The target is a BON domain-containing protein from a Planctomycetales bacterium, possibly just one domain of it.

Target sequence: MMTAEPTKPARHSPADIAASILRDSSYQPIRALKCSFRDGVLTIEGRLPNFHMNQLALTAVQDIEGVARIDNKVDVAR

Starting nanobody, numbered sequentially along the chain: QVQLVESGGGLVQAGGSLKVSCAASGRTSSIYTMAWFRQAPGKEREFVSGINILGGTKYADSVKGRFTISRDNTKNTVSLQMDSLKPEDTAVYYCAADEKFSLVLEREEYYDYWGQGTQVTVSS

Backbone model:
Amino acid sequence: MMTAEPTKPARHSPADIAASILRDSSYQPIRALKCSFRDGVLTIEGRLPNFHMNQLALTAVQDIEGVARIDNKVDVAR
Amino acid sequence: QVQLVESGGGLVQAGGSLKVSCAASGRTSSIYTMAWFRQAPGKEREFVSGINILGGTKYADSVKGRFTISRDNTKNTVSLQMDSLKPEDTAVYYCAADEKFSLVLEREEYYDYWGQGTQVTVSS
């Protein structure tokens, strides 16, 4: 009895992982951020009300495998 | 555009200490990672230390325990405290800055902005 296997795709992209992490945030502005990934760079973009929330978002996504750099395109409105 | 200006270089005896600083000006709100590289005569430029806006740091093995990088996020200033200096630390020290938040701090090609360098000379 042999298995061929496969099932679902072998991996989720770092952008998908980041989006999932951010959607679990307790803060609505963080949940609304958009993510993309290319060539080791995770891009996050959207609007946040202050710098502290921007640092929270960066902290939340900083340990994703395959991400060497984060391009923070978030607009911080004061 | 961002401009980086190093200061604090000079001549010091082996075993001494020196602090170099780098001030960023211009559109500094986009600077998330800063680092120090150095180049000795006849050698390739090498990574010394880097720091990101969340406080993550990295040091070259040759300077661990002797050098300390620090960053003042409100002024976008990075400093390198160099203790127990050795003649082999003699080099031009360059400040570098990356507009992205980097987790791989030692990659020279990731840095978009560079200062003019400041000379550090350690005599025996």

The site combines a helical face (Phe51, Gln55, Leu58, Thr59, Gln62), strand residues (Val41 and Arg69 through Asn72) and a loop (Val67, Ala68). The nanobody meets it mainly through CDR3. All structures here, and all judgements of whether binding rises or falls, are computed rather than measured. Each round mutates the incumbent, the best design so far.

## Round 1

Q: How would you characterise the impact of Y32R+L103F on the bound state?

A: It is predicted to be greatly destabilised. In the incumbent, Tyr32 of CDR1 hydrogen-bonds to the target's Asn72, and Leu103 of CDR3 rests against the target's Gln62 and Val67. The mutant cannot be placed reliably, and either change could be responsible.

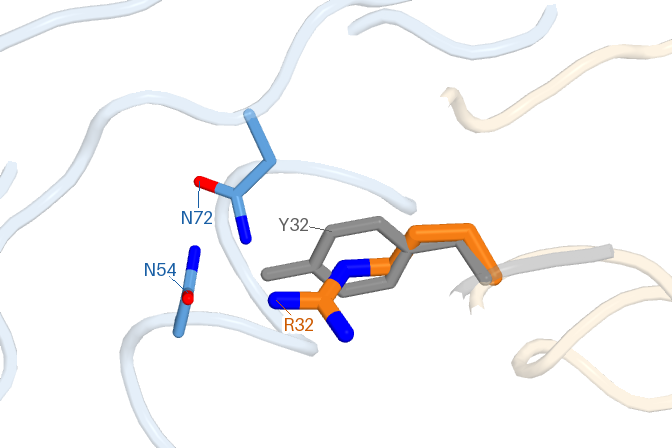
Y32R near the target's Asn54 and Asn72, with the old side chain gray, the new one orange and target residues blue. Here and below, any dashes link polar atoms that lie close in one sampled model; the discussion ignores those that don't recur across predictions.

## Round 2

Q: Would you rate K100Y+S102N as positive, negative or null for affinity?

A: Strongly positive, by prediction, and this becomes the incumbent. Lys100 holds a positive charge beside the target's Arg69; tyrosine keeps its contacts with the target's Val41, Arg69 and Asp71 while presumably relieving the repulsion. Asn102 hydrogen-bonds to Arg69, which serine only grazes, and the binder's Val104 gains a backbone hydrogen bond to the target's Ala68. This round cannot divide the credit.

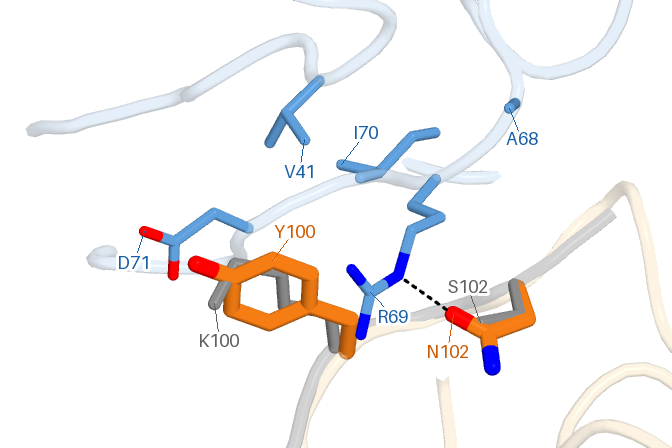
K100Y+S102N beside the target's Val41, Arg69 and Asp71.

## Round 3

Q: Could I trouble you to assess whether Y32N+L103W+Y110D makes a better or a worse binder?

A: A much worse one, the prediction says, with no dependable bound structure. Asparagine shortens the side chain facing the target's Asn72, tryptophan may crowd leucine's niche, and aspartate removes the CDR3 ring lying against the target's Ala68 and Arg69.

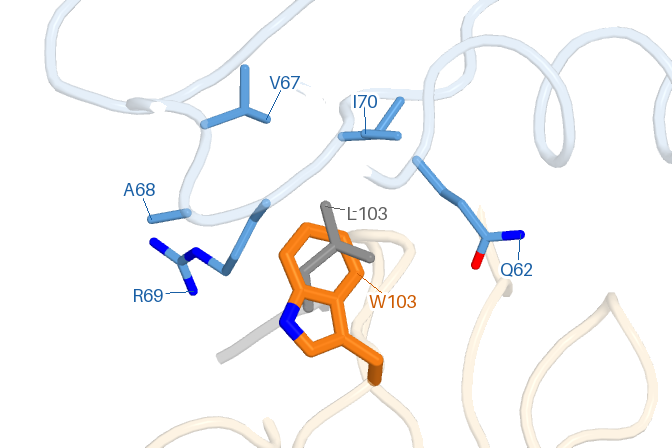
L103W among the target's Gln62, Val67 and Ile70.

## Round 4

Q: What's the verdict on L54Q+Y100S+F101M?

A: Unfavourable, with far weaker predicted binding and an uncertain placement. The binder's Leu54, in CDR2, lies along the target helix at Gln55, Leu58 and Thr59, and Phe101 touches the target's Ile70. Methionine stays hydrophobic, so polar Gln54 and small Ser100 are likelier culprits, though neither is tested alone.

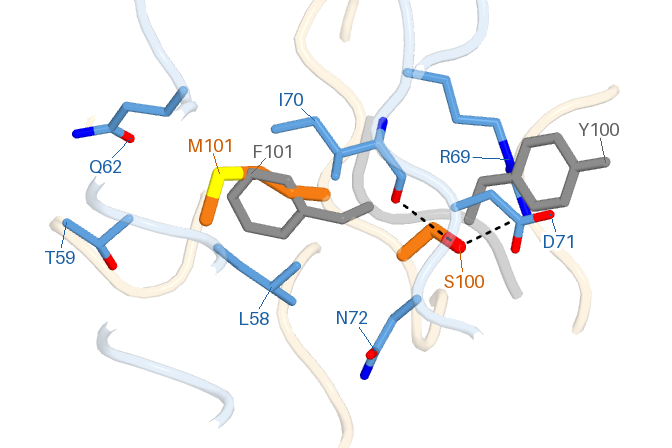
Y100S+F101M near the target's Leu58, Arg69, Ile70 and Asp71.

## Round 5

Q: How does Y32L affect the bound state?

A: It is predicted to be greatly stabilised, and Leu32 is carried forward. Leucine still touches the target's Asn72 but gives up tyrosine's hydrogen bond. The contacts do not explain the gain; perhaps a compact nonpolar side chain sits more comfortably here.

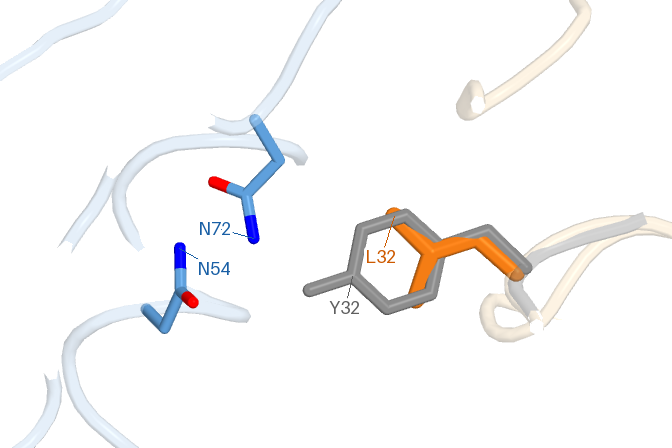
Y32L beside the target's Asn54 and Asn72.

## Round 6

Q: Is F101E+R107N positive, negative or null for affinity?

A: Strongly negative, most likely. Glu101 keeps the backbone hydrogen bond to the target's Ile70 but loses phenylalanine's packing against Leu58 and Ile70. The binder's Asn102 and Val104 also lose their hydrogen bonds. CDR3 position 107 has no lasting target contact either way, so the charge on a hydrophobic patch is the probable cause.

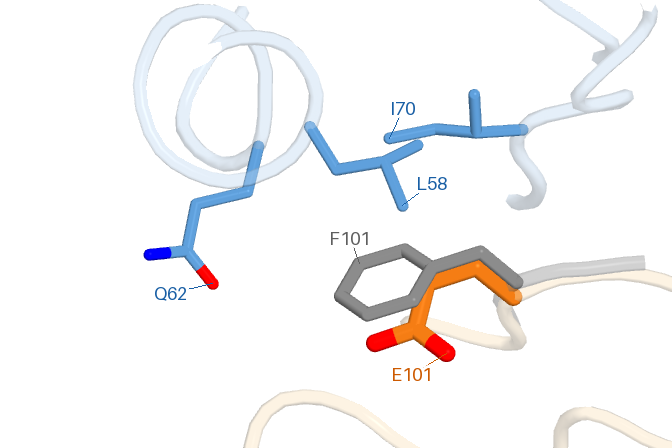
F101E near the target's Leu58, Gln62 and Ile70.

## Round 7

Q: Does N102S turn this into a better or a worse binder?

A: A far worse one, as modelled. Restoring serine removes the hydrogen bond to the target's Arg69, and the binder's Leu103 shifts from the target's Ile70 toward Ala68. This isolates a contribution from Asn102, whose longer side chain apparently reaches Arg69 where serine falls short.

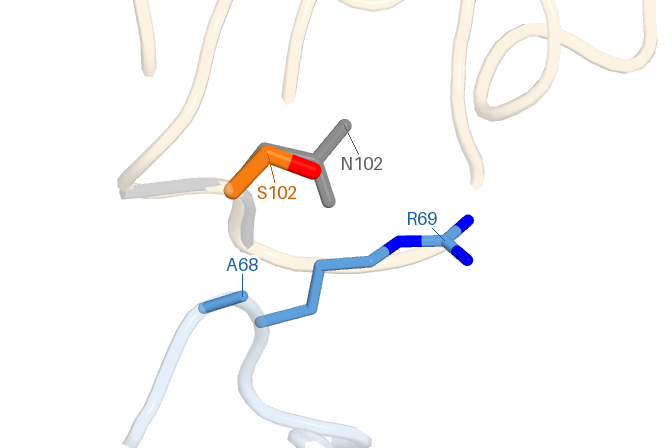
N102S beside the target's Ala68 and Arg69.

## Round 8

Q: What's the verdict on Y100E+F101Y?

A: Very unfavourable for predicted binding, with no trustworthy complex. Glutamate might pair with the target's Arg69, but it also neighbours the acidic Asp71 and sacrifices a ring spanning Val41 and Ile70. Tyr101 brings a hydroxyl to a nonpolar patch. Either could hurt.

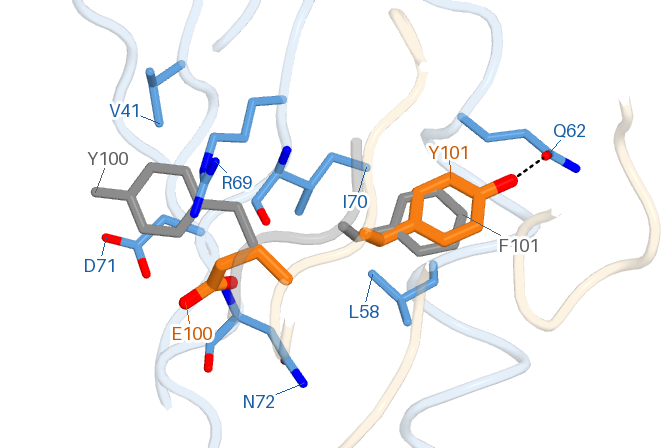
Y100E+F101Y near the target's Val41, Leu58, Arg69, Ile70 and Asp71.

## Round 9

Q: How would you characterise the bound state after F101Q?

A: Greatly destabilised, by computation. Glutamine keeps both the backbone bond and the contact with the target's Ile70, but loses Leu58. The binder's Leu32 leaves the target's Asn72, and Asn102 and Val104 lose their hydrogen bonds. Even an uncharged polar group here seems to unsettle the wider interface.

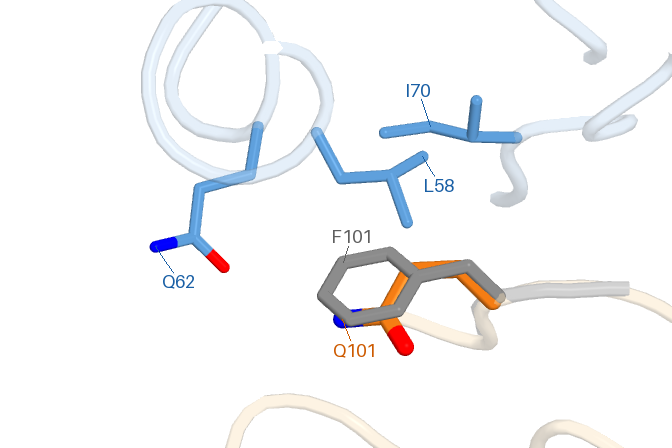
F101Q facing the target's Leu58, Gln62 and Ile70.

## Round 10

Q: How would you rate F101N+N102I+Y110W for affinity?

A: Strongly negative, most likely, and the binding position is unresolved. Asn101 is short and polar, Ile102 cannot form asparagine's side-chain hydrogen bond to the target's Arg69, and Trp110 enlarges the ring beside that arginine. Their effects cannot be separated.

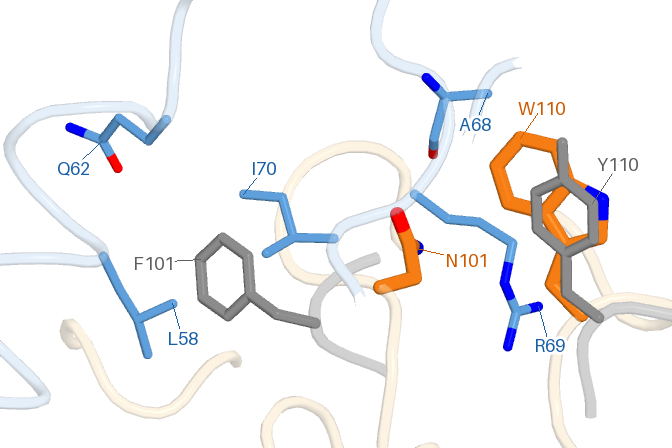
F101N+Y110W near the target's Leu58, Arg69 and Ile70.

## Round 11

Q: Could you assess whether L103F makes a better or a worse binder?

A: A much worse binder is predicted. Leucine nestles among the target's Gln62, Val67 and Ile70 while its backbone bonds to Ala68. Phenylalanine alone leaves no credible docking, suggesting that a rigid ring does not fit, as may also be true in rounds 1 and 3.

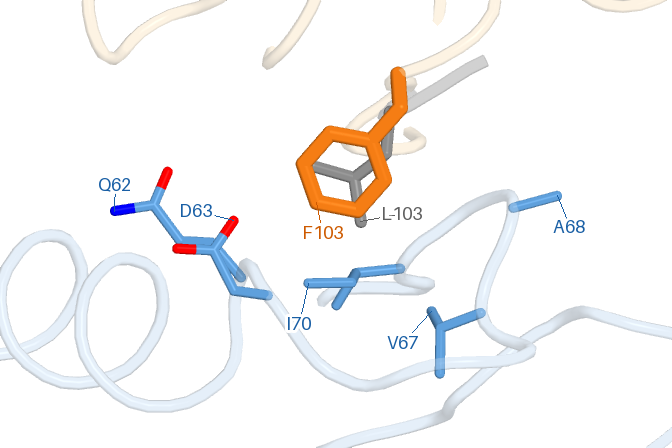
L103F among the target's Gln62, Val67, Ala68 and Ile70.

## Round 12

Q: And the verdict on F101W?

A: Unfavourable, with much weaker binding expected and no settled arrangement. Tryptophan is aromatic like phenylalanine, but its double ring may be too large for the space by the target's Leu58 and Ile70.

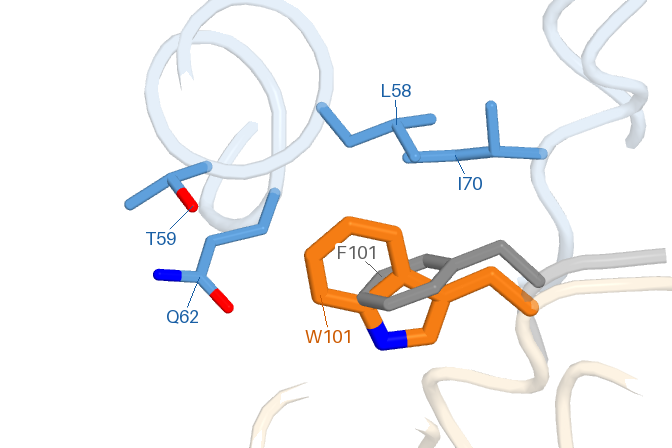
F101W near the target's Leu58, Thr59 and Ile70.

## Round 13

Q: What does I53T+D98N+Y110W do to the bound state?

A: It is predicted to be severely destabilised, with no reliable geometry. The binder's Ile53, in CDR2, only brushes the target's Gln55, whereas its Asp98 forms a salt bridge with the target's Arg69. Neutralising that aspartate is a plausible cause, though Thr53 and the bulkier Trp110 may contribute.

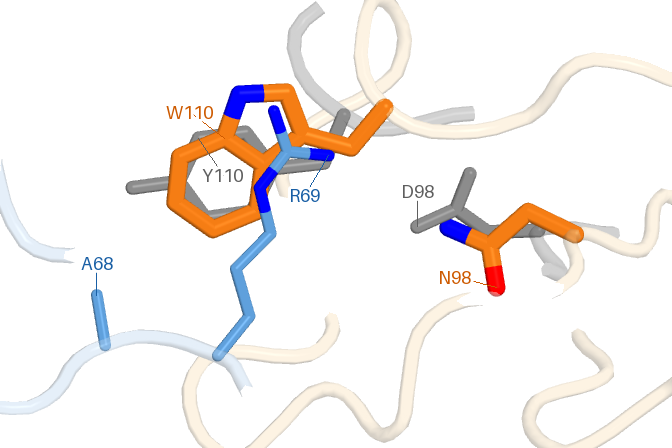
D98N+Y110W beside the target's Ala68 and Arg69.

## Round 14

Q: Would you rate F101G as positive, negative or null for affinity?

A: Strongly negative, the modelling suggests, and no convincing complex emerges. Glycine could still make the backbone bond to the target's Ile70, but it offers no side chain to cover Leu58 and Ile70 and probably loosens CDR3.

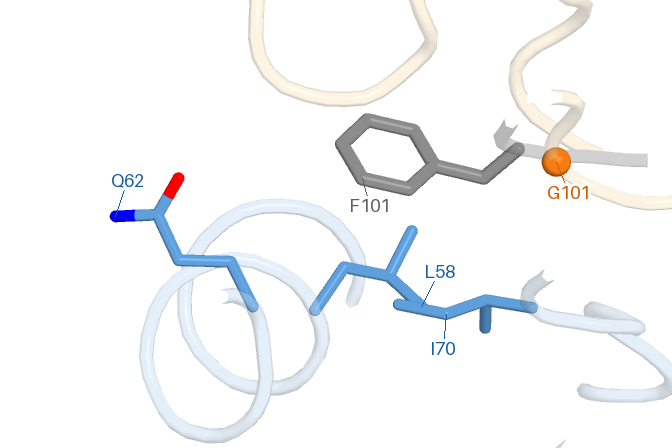
F101G near the target's Leu58, Gln62 and Ile70.

## Round 15

Q: Does D98G+L103F+Y110N give a better or a worse binder?

A: A far worse one, by prediction, with its placement in doubt. The target's Arg69 loses both its acidic partner and the tyrosine ring beside it. L103F is already damaging alone, however, so this says little about the other mutations.

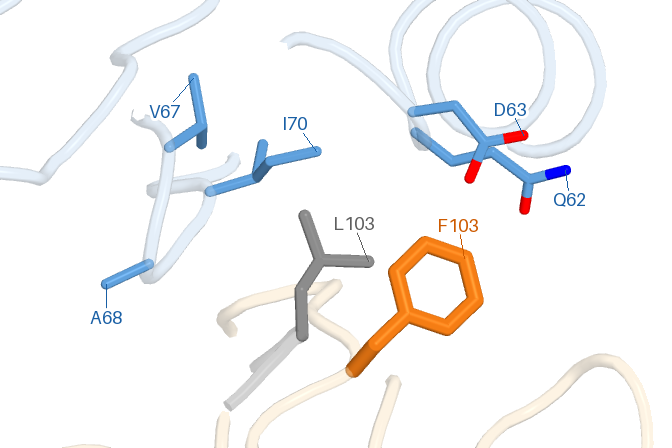
L103F near the target's Gln62, Asp63 and Val67.

## Round 16

Q: What's the verdict on Y100F+F101M+L103I?

A: Favourable: predicted binding improves, and this becomes the incumbent. Phe100 keeps tyrosine's contacts, so the hydroxyl appears dispensable. Met101 still covers the target's Leu58 and Ile70. Ile103 keeps Gln62 and trades Val67 and Ile70 for contact with Ala68. The backbone bonds at 101 and 103 survive. These similar contacts do not reveal which mutation brings the gain.

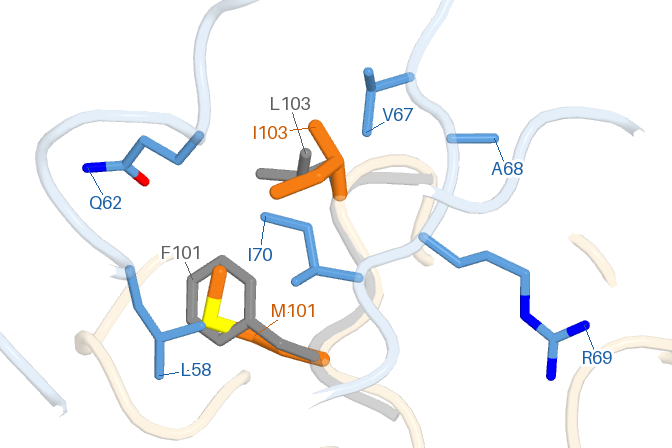
F101M+L103I beside the target's Leu58, Gln62, Ala68 and Ile70.

## What this target wants

The best design is the round 16 incumbent, carrying Y32L+K100F+F101M+S102N+L103I relative to the start. It is predicted to bind far better, with a confidently modelled interface.

Final sequence: QVQLVESGGGLVQAGGSLKVSCAASGRTSSILTMAWFRQAPGKEREFVSGINILGGTKYADSVKGRFTISRDNTKNTVSLQMDSLKPEDTAVYYCAADEFMNIVLEREEYYDYWGQGTQVTVSS

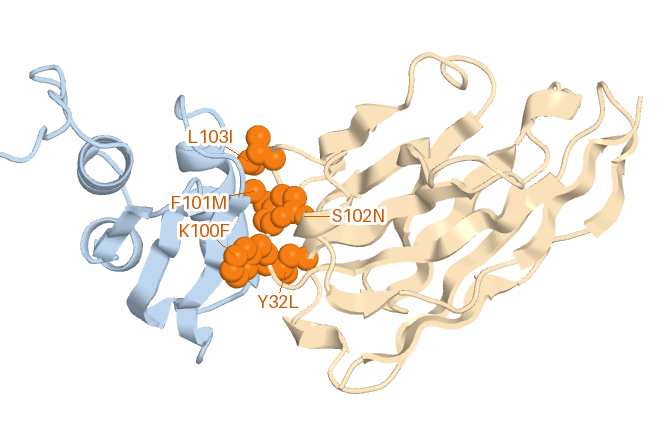
The final complex, with the target pale blue, the binder pale orange and side chains that differ from the start as orange spheres.

The predictions favor a CDR3 whose backbone, at 101, 103 and 104, hydrogen-bonds to the target's Ile70 and Ala68. They favor surrounding the target's Arg69 with a neutral aromatic ring at 100 and asparagine at 102, alongside Asp98 and Tyr110, which are never changed alone.

Position 101 prefers a moderately sized hydrophobe, phenylalanine or methionine, and 103 a branched aliphatic one, leucine or isoleucine. In CDR2, Ile53 touches the target's Phe51 and Leu54 lies along the helix. Leucine is favored over tyrosine at 32, although it has no steady target contact in the final model.

The predictions argue against polar residues, glycine or tryptophan at 101, aromatic rings at 103, serine at 102 and, less directly, a positive charge at 100.